# Side-chain substitutions in a minibinder against an N-acetyltransferase

A lysine projected from a helix at the centre of the chosen site on this N-acetyltransferase, offering both a positive charge and a long aliphatic stem to a 74-residue minibinder. All structures and binding outcomes described here were computed, and none was measured.

Target sequence: MVEVRELTQTDIPSIVAIQKVITKGKVSAEWSKMMEEHVGDVRRPGFVALKGGKVVGFIIGEEKGEGFGMPRSGWLDMVGVDPKMMGGGVGKAMIKRLFEVFKERGITNIYTSVKWDAVDMLSFFKAVGFDRSSFINLIYKL

Starting binder: MYKLALADNSEKALKHLKKIEKLLKEGDLEAAVEYLRKHYDDVEVLQMDDDRWYIVADDEDEDYIDVFTVVRVR

Predicted starting complex, target first:
Amino acid sequence: MVEVRELTQTDIPSIVAIQKVITKGKVSAEWSKMMEEHVGDVRRPGFVALKGGKVVGFIIGEEKGEGFGMPRSGWLDMVGVDPKMMGGGVGKAMIKRLFEVFKERGITNIYTSVKWDAVDMLSFFKAVGFDRSSFINLIYKL
Amino acid sequence: MYKLALADNSEKALKHLKKIEKLLKEGDLEAAVEYLRKHYDDVEVLQMDDDRWYIVADDEDEDYIDVFTVVRVR
Repeated sequence: MVEVRELTQTDIPSIVAIQKVITKGKVSAEWSKMMEEHVGDVRRPGFVALKGGKVVGFIIGEEKGEGFGMPRSGWLDMVGVDPKMMGGGVGKAMIKRLFEVFKERGITNIYTSVKWDAVDMLSFFKAVGFDRSSFINLIYKL
Repeated sequence: MYKLALADNSEKALKHLKKIEKLLKEGDLEAAVEYLRKHYDDVEVLQMDDDRWYIVADDEDEDYIDVFTVVRVR
């Protein structure tokens, strides 16, 4: 049974742990402080998923205003699930909660970015209902 | 002077809590970190501001991570 609730400051250590597992590497103080700054930001709704009272996933959205012919939009900025808890609907539950917030705000388009070679994430997002948008990400290196 | 503001409640974390709390009360954050390095495979210290740290202790053999939140008390 998965519970989803709003992300709070006391969840940040658990989120840091999940991120370290997912990245198989180091998590910086800079990243961690950025996560703390998301707490309470109306434009960046965040949620955690719990199983048995333990945080097993997190999601961060972002509302973006109009620009260059785009109406207001929602973004799925980050989603992370403890690999040991994958396949139990944790990601879908968090996405459902985030999308309810965007829908309440009158947002009809929700975007996310995923690496081309991230097969598991691509499959997950397609199963949720994401499809290719009319935009692509471009990079300029300094 | 330091104190432990939050810690995971894994069996491993619970075994070490009293020692960590003692070292922190003695004002020795470095000793608390070095103690954890003797018991975990990787320990990162993230300084969040002048008075707060997350000590991220990775037990790769058990495939889990414990986080200890430490604050400086004036």

That lysine, target K20, initially formed salt bridges with binder D42 and E44, while binder V56, D58 and I65 packed against it. The binder's sheet also covered target P13, V16, A17 and V21 and reached target E36. Each design was made from, and compared with, the best so far, termed the parent. Substitutions always refer to the binder.

## D8->Q/I65->V

The prediction for D8->Q/I65->V was enhanced binding. On strand 4, valine kept the packing of isoleucine against target A17, K20 and V21, and binder V67 gained contact with target A17. The smaller side chain may have let the strand settle closer, although its effect was not isolated. Loop position 8 had no persistent contact before or after. Both substitutions were carried forward.

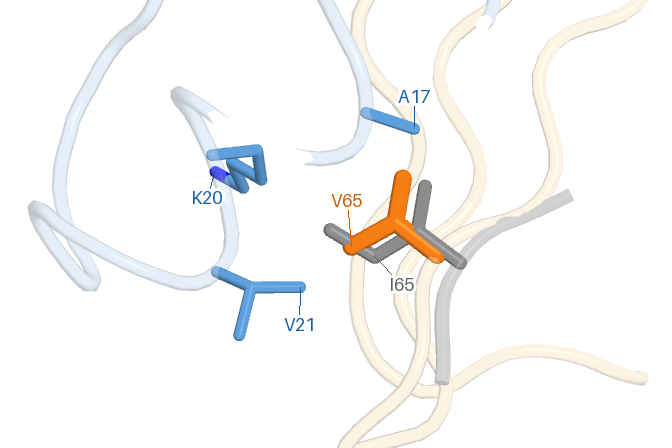
I65->V beside target A17, K20 and V21, with the old side chain gray, the new one orange and target residues blue. These views use one predicted model apiece and draw its polar contacts as dashes; the text counts only contacts that most of the models share.

## L46->H/R52->K/T69->M

The computed binding call for L46->H/R52->K/T69->M was a large loss, and no reliable pose emerged. In the parent, binder L46 on strand 2 lay against target V27, S28 and A29, binder R52 paired with target E36, and binder T69 grazed target P13. Polar histidine may have suited the leucine's patch poorly, and lysine may not have reproduced arginine's reach.

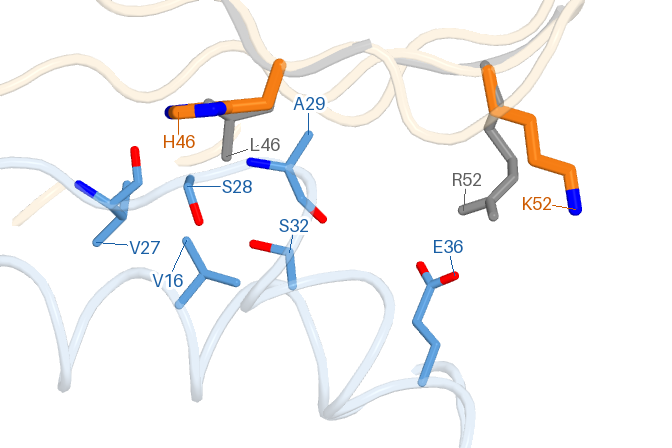
L46->H/R52->K overlaid on the parent's pose, near target V27, A29 and E36.

## L6->M/V56->Q/D63->A/V65->L

L6->M/V56->Q/D63->A/V65->L greatly weakened predicted affinity and left the pose uncertain. Binder V56 had packed against target K20 and V27, and binder V65 against the target helix. Longer replacements could have crowded this surface and given up valine's preference for strands. Binder D63 had contacted target K84, whereas binder L6 had no lasting contact.

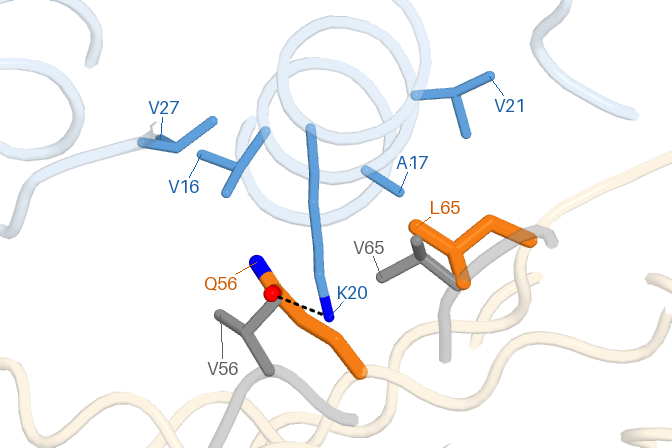
V56->Q/V65->L with target A17, K20, V21 and V27.

## E62->D/Y64->H/V67->I

With E62->D/Y64->H/V67->I, predicted binding moved in neither direction. Isoleucine covered target P13 and A17 as valine had, suggesting room for another methyl group. Binder position 62 kept its backbone hydrogen bond to target K84, position 64 still only brushed that lysine, and binder D63 gained packing against target V21. The parent was retained.

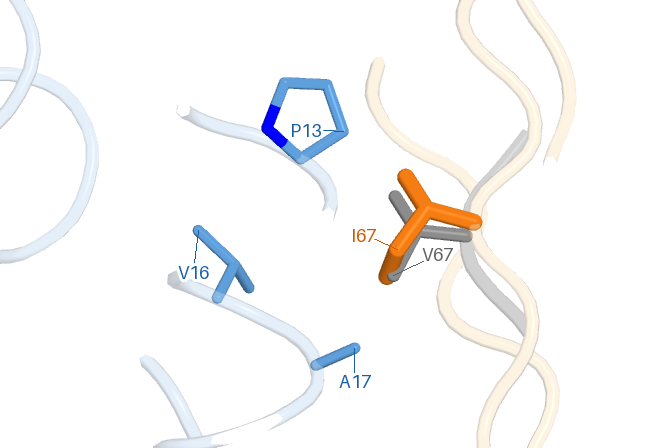
V67->I with target P13, V16 and A17.

## E44->M/L46->E/D58->E/D63->S

Once E44->M/L46->E/D58->E/D63->S was made, the binder was expected to bind far worse, and it could not be placed with confidence. Methionine could not replace the salt bridge from binder E44 to target K20, and glutamate brought charge to the largely nonpolar patch at target V27 and A29. The parent's contacts from binder D58 and D63 to target K20 and K84 may also have suffered.

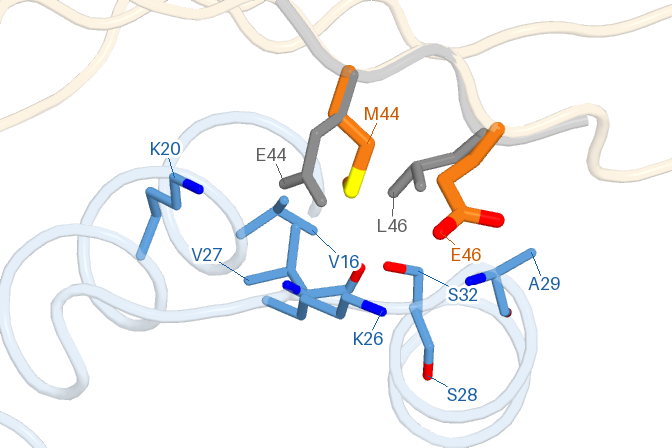
E44->M/L46->E overlaid on the parent's pose, near target K20, V27 and A29.

## N9->D/K22->E/V71->T

Against the parent, N9->D/K22->E/V71->T was predicted to bind better. Loop position 9 remained at the fringe of target K54, positions 22 and 71 stayed clear of the interface, and binder T69 gained packing against target P13. The contacts explained little, though added negative charge might have suited this lysine-rich site. This design became the parent.

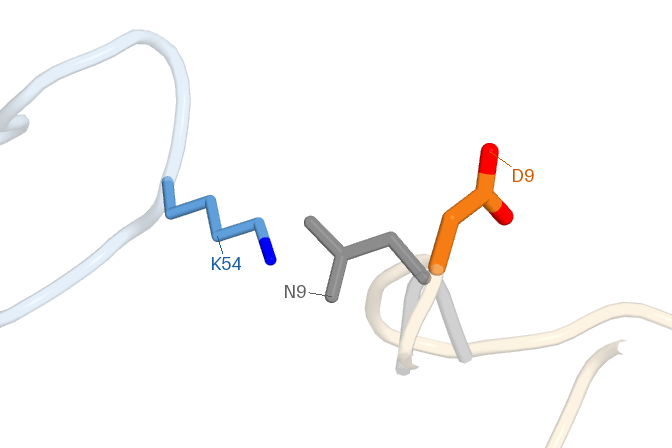
N9->D beside target K54.

## E44->D/Y64->D/V65->G

E44->D/Y64->D/V65->G was predicted to reduce binding sharply. Binder D44 preserved the bridge to target K20, and binder D64 gained one to target K54 but approached the like-charged target D82. Glycine scarcely reached target A17 and V21, where valine had packed. Binder Y54 also lost target I12 and S32, and binder D63 lost its backbone hydrogen bond to target K84. Removing the valine side chain plausibly loosened the wider interface.

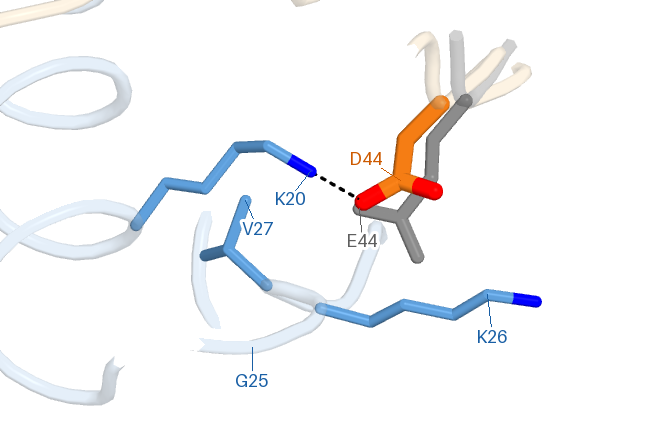
E44->D with target K20, K26 and V27.

## A7->S/L46->F/E62->Y/Y64->E

For A7->S/L46->F/E62->Y/Y64->E, the computed call was essentially no change. Phenylalanine covered target V27, S28 and A29 as leucine had, so a larger hydrophobe could fit. Binder S7 added a backbone hydrogen bond to target S14, binder Y62 packed against target K20, K24 and G25, and binder D58 bridged to target K20. Binder Q8, however, lost its packing against target S14, and position 64 left target K84. The extra contacts brought no net advantage, and the parent stood.

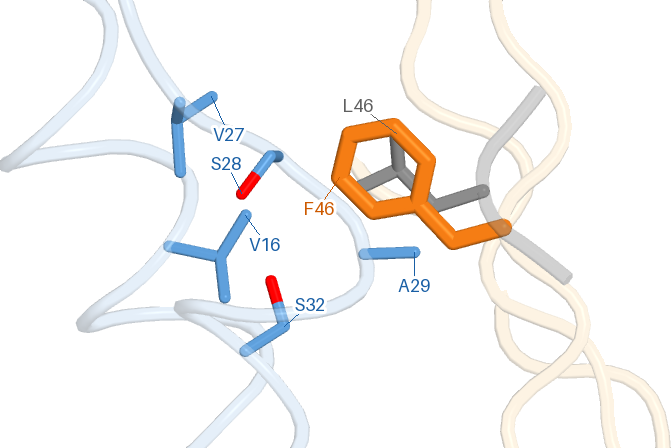
L46->F with target V27, S28 and A29.

## M48->F/Y54->F/D58->G/E62->K

Predicted affinity was much weaker after M48->F/Y54->F/D58->G/E62->K, with no dependable pose. On strand 3, binder Y54 had packed against target I12, P13, V16 and S32 and hydrogen-bonded to target E36, a bond that phenylalanine cannot make. A rigid ring also replaced the flexible binder M48 beside target K33 and E36. The other substitutions made the binder more positive near target K20 and K84, so several causes were possible.

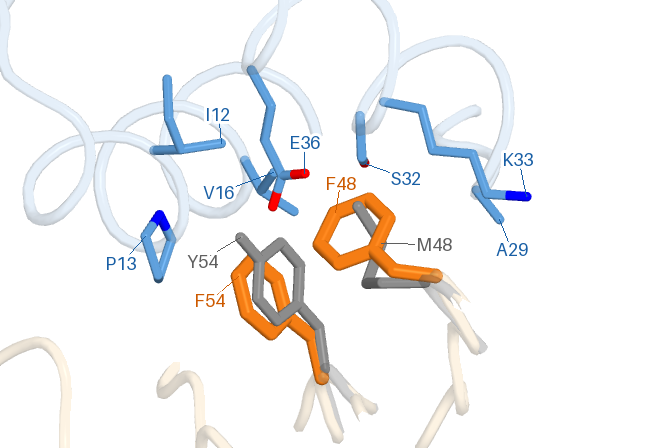
M48->F/Y54->F overlaid on the parent's pose, near target P13, V16, K33 and E36.

## K3->E/D42->E/E44->D/Y64->Q

K3->E/D42->E/E44->D/Y64->Q shifted predicted binding upward. Both strand 2 acids kept their bridges to target K20 after exchanging lengths, and binder D44 added packing against target K26. Position 64 stayed marginal to target K84, and position 3 had no regular contact. Better placed carboxylates or a more negative binder could have accounted for the gain. All four substitutions were kept.

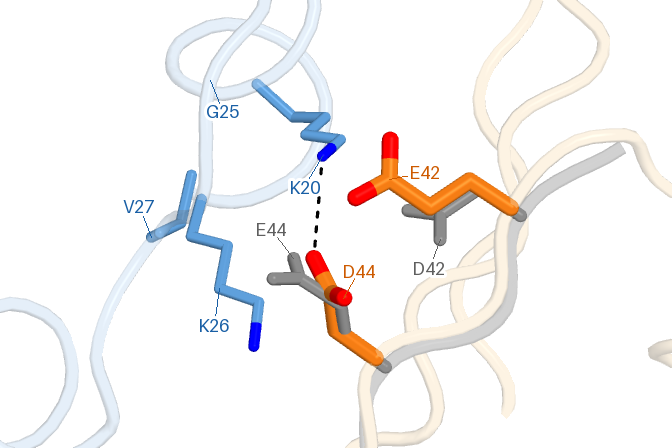
D42->E/E44->D with target K20, K26 and V27.

## S10->T/I55->L/T69->V/V73->K

With S10->T/I55->L/T69->V/V73->K in place, the binder was expected to bind better. Only position 69 lay against the target, where valine offered a fully nonpolar partner for the ring of target P13. Binder A7 gained a backbone hydrogen bond to target S14 and binder D63 a salt bridge to target K24, while binder Q8 lost packing against target S14 and V55. No single substitution could be credited, and the set was carried forward.

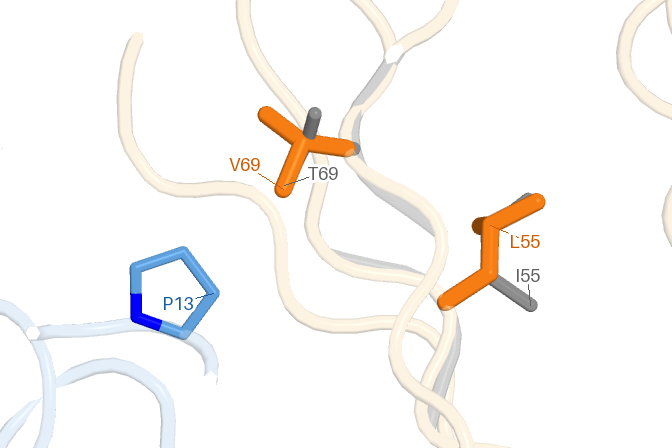
I55->L/T69->V with target P13.

## D44->E/Y54->F/Q64->L/V67->D

The D44->E/Y54->F/Q64->L/V67->D variant was predicted to be far worse than the parent and had no trustworthy pose. Aspartate placed a charge where binder V67 had covered nonpolar target P13 and A17, and binder position 54 again lost the hydroxyl that bonded to target E36. These seemed likelier causes than the other two, since earlier parents had carried E44 and position 64 was peripheral.

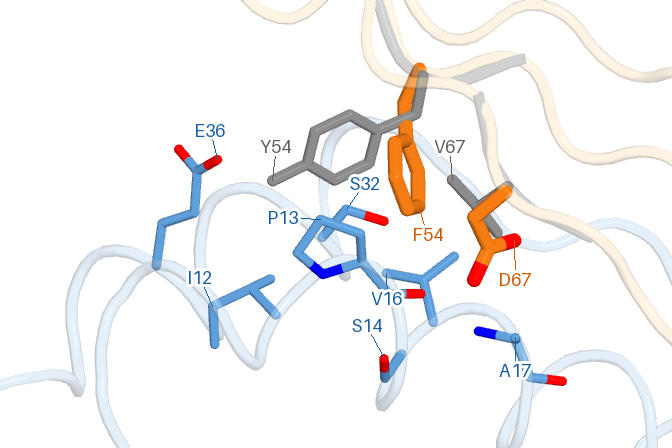
Y54->F/V67->D overlaid on the parent's pose, near target P13, A17 and E36.

## L46->V/M48->A/D58->N/Q64->N

The prediction for L46->V/M48->A/D58->N/Q64->N was greatly reduced binding. Binder V46 no longer reached target S28, binder A48 hardly met target K33 and E36, and binder N58 drew back from target K20. Binder D49 came near the like-charged target E36, and binder E62 lost its bond to target K84. New hydrogen bonds, from binder N64 to target K84 and binder D44 to the target V27 backbone, apparently could not offset the thinner packing.

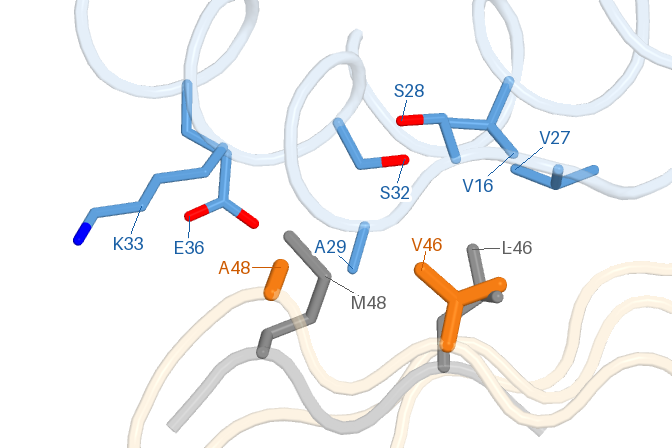
L46->V/M48->A with target V27, S28, K33 and E36.

## D44->N/L46->P/R52->K/D63->E

The modelled call for D44->N/L46->P/R52->K/D63->E was a severe loss, without a settled pose. Asparagine removed the charge that had engaged target K20 and K26, and proline, lacking a backbone NH, probably distorted strand 2. The other substitutions kept their charges but changed the reach of side chains that had paired with target E36 and K24.

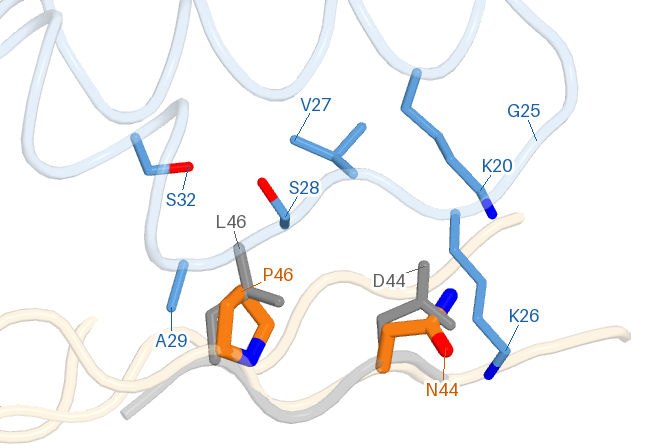
D44->N/L46->P overlaid on the parent's pose, near target K20, K26 and V27.

## E11->K/K25->R

E11->K/K25->R left predicted affinity about as it was. Both positions lay in the binder's first helix and had no sustained contact with the target in either form. The tolerated charge reversal argued against net charge alone governing the predictions. The parent was unchanged.

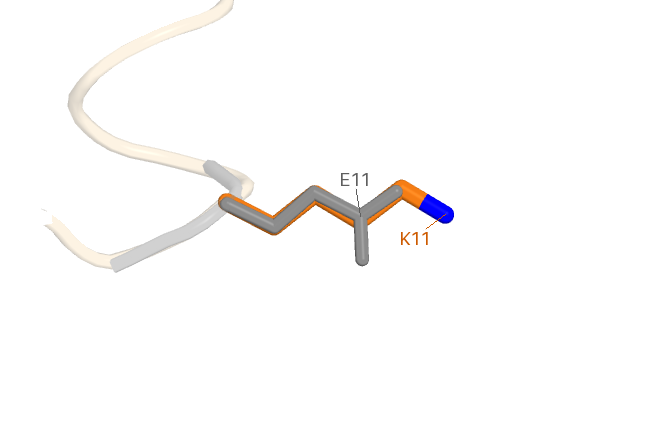
E11->K, with no target residue close enough to be drawn.

## E42->Y/L46->Y/D63->W/V67->M

After E42->Y/L46->Y/D63->W/V67->M, predicted binding turned steeply downward and the pose was unresolved. Aromatic rings replaced the acids that had bridged to target K20 and K24, and unbranched methionine replaced the valine over target P13 and A17. Because phenylalanine had been accommodated at binder position 46, ring size there was an unlikely sole explanation.

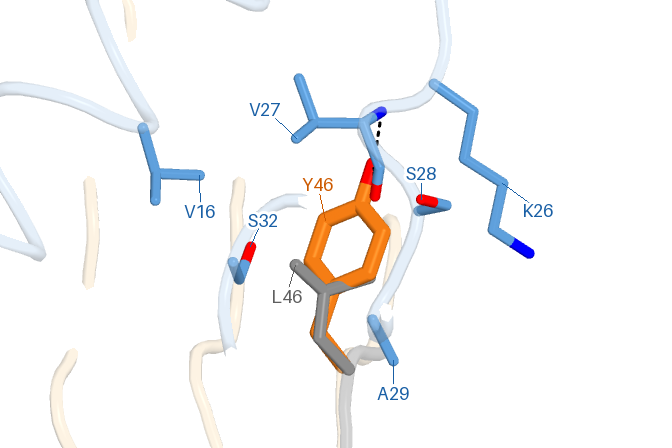
L46->Y with target V27, S28 and A29.

## A7->Q/Q8->M/L46->A/E62->D

Given A7->Q/Q8->M/L46->A/E62->D, the binder was expected to bind much worse, and no convincing pose was found. By this stage binder Q8 hydrogen-bonded to target S14 and the target V55 backbone, a role methionine was ill suited to fill. Glutamine may have crowded the spot where binder A7 met target P13, and alanine offered little cover for target V27 and A29. E62->D had been tolerated earlier.

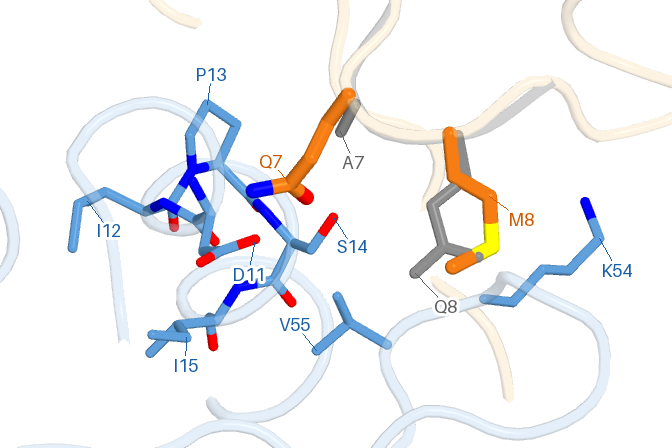
A7->Q/Q8->M overlaid on the parent's pose, near target P13, S14 and V55.

## H39->N/D61->A

H39->N/D61->A was predicted to be roughly equivalent to the parent. Neither position, in the binder's second helix and a loop respectively, engaged the target before or after. Binder D44 gained a hydrogen bond to the target V27 backbone, while binder D63 lost its bridge to target K24, suggesting that this bridge was dispensable. The substitutions were not kept.

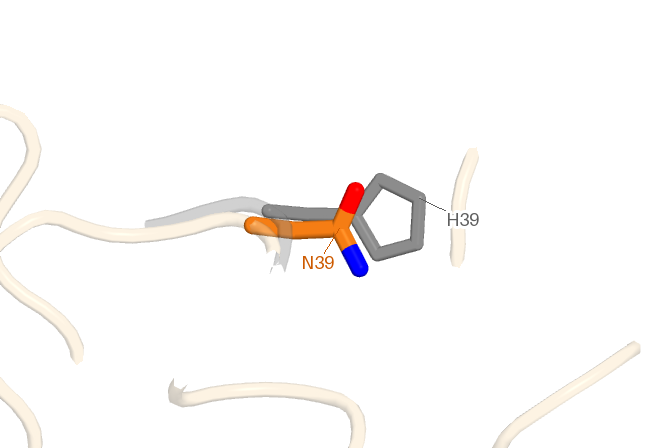
H39->N, with no target residue close enough to be drawn.

## R52->M/D58->L/D63->I/V69->D

R52->M/D58->L/D63->I/V69->D was predicted to reduce binding substantially. Binder M52 lost the salt bridge to target E36, binder I63 lost the bonds to target K24 and K84, and binder D69 only skimmed target P13. Binder L58 still packed against target K20, and binder M48 and V56 gained target A29 and V16. The added packing apparently did not repay the lost polar pairings and the charge placed beside a proline.

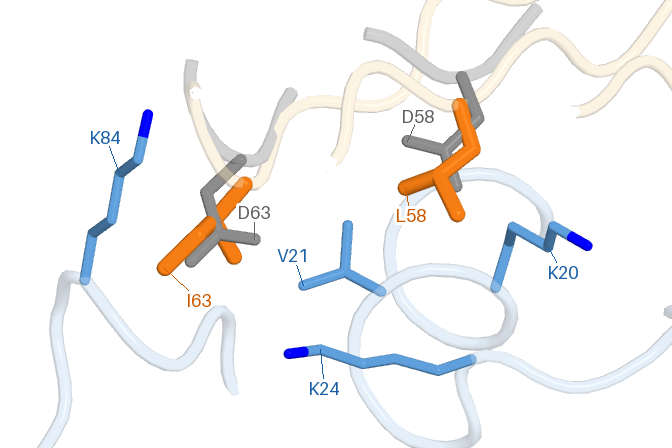
D58->L/D63->I with target K20, V21, K24 and K84.

## What the target wanted from a binder

The best design was the one completed by S10->T/I55->L/T69->V/V73->K. It was predicted to bind far better than the starting binder, with a confidently modelled interface.

Final binder: MYELALAQDTEKALKHLKKIEELLKEGDLEAAVEYLRKHYDEVDVLQMDDDRWYLVADDEDEDQVDVFVVTRKR

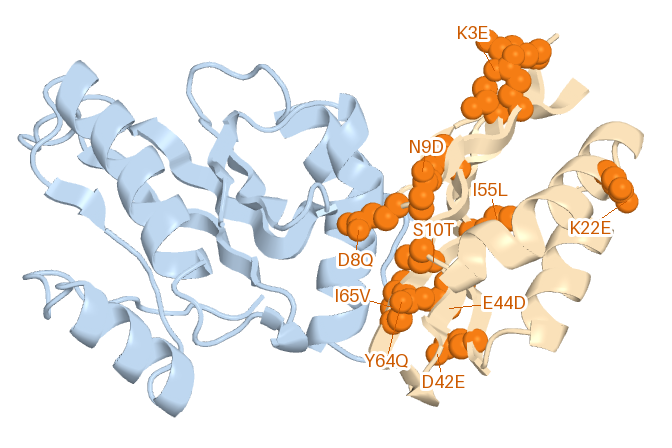
The final complex, with the target pale blue, the binder pale orange and side chains that differ from the start as orange spheres.

Because substitutions always came in groups, the preferences at individual positions remained inferences. The predictions favored compact, branched hydrophobes at binder positions 56, 65, 67 and 69, over the target helix from P13 to V21. They also favored leucine or phenylalanine at binder position 46 against target V27 to A29, and methionine at 48 against target S32, K33 and E36.

Around this core, the favored binder had acids at 42 and 44 for target K20 and K26, with D58 against target K20 and D63 near target K24 and K84. Binder R52 and Y54 both engaged target E36, and a small residue at 7 and glutamine at 8 met target S14. Binder positions 62 and 64 accepted more variety.

The predictions disfavored designs that put charge on the nonpolar patches, shrank binder positions 46, 48 or 65 to alanine or glycine, introduced proline into strand 2, or removed the partners of target K20 and E36.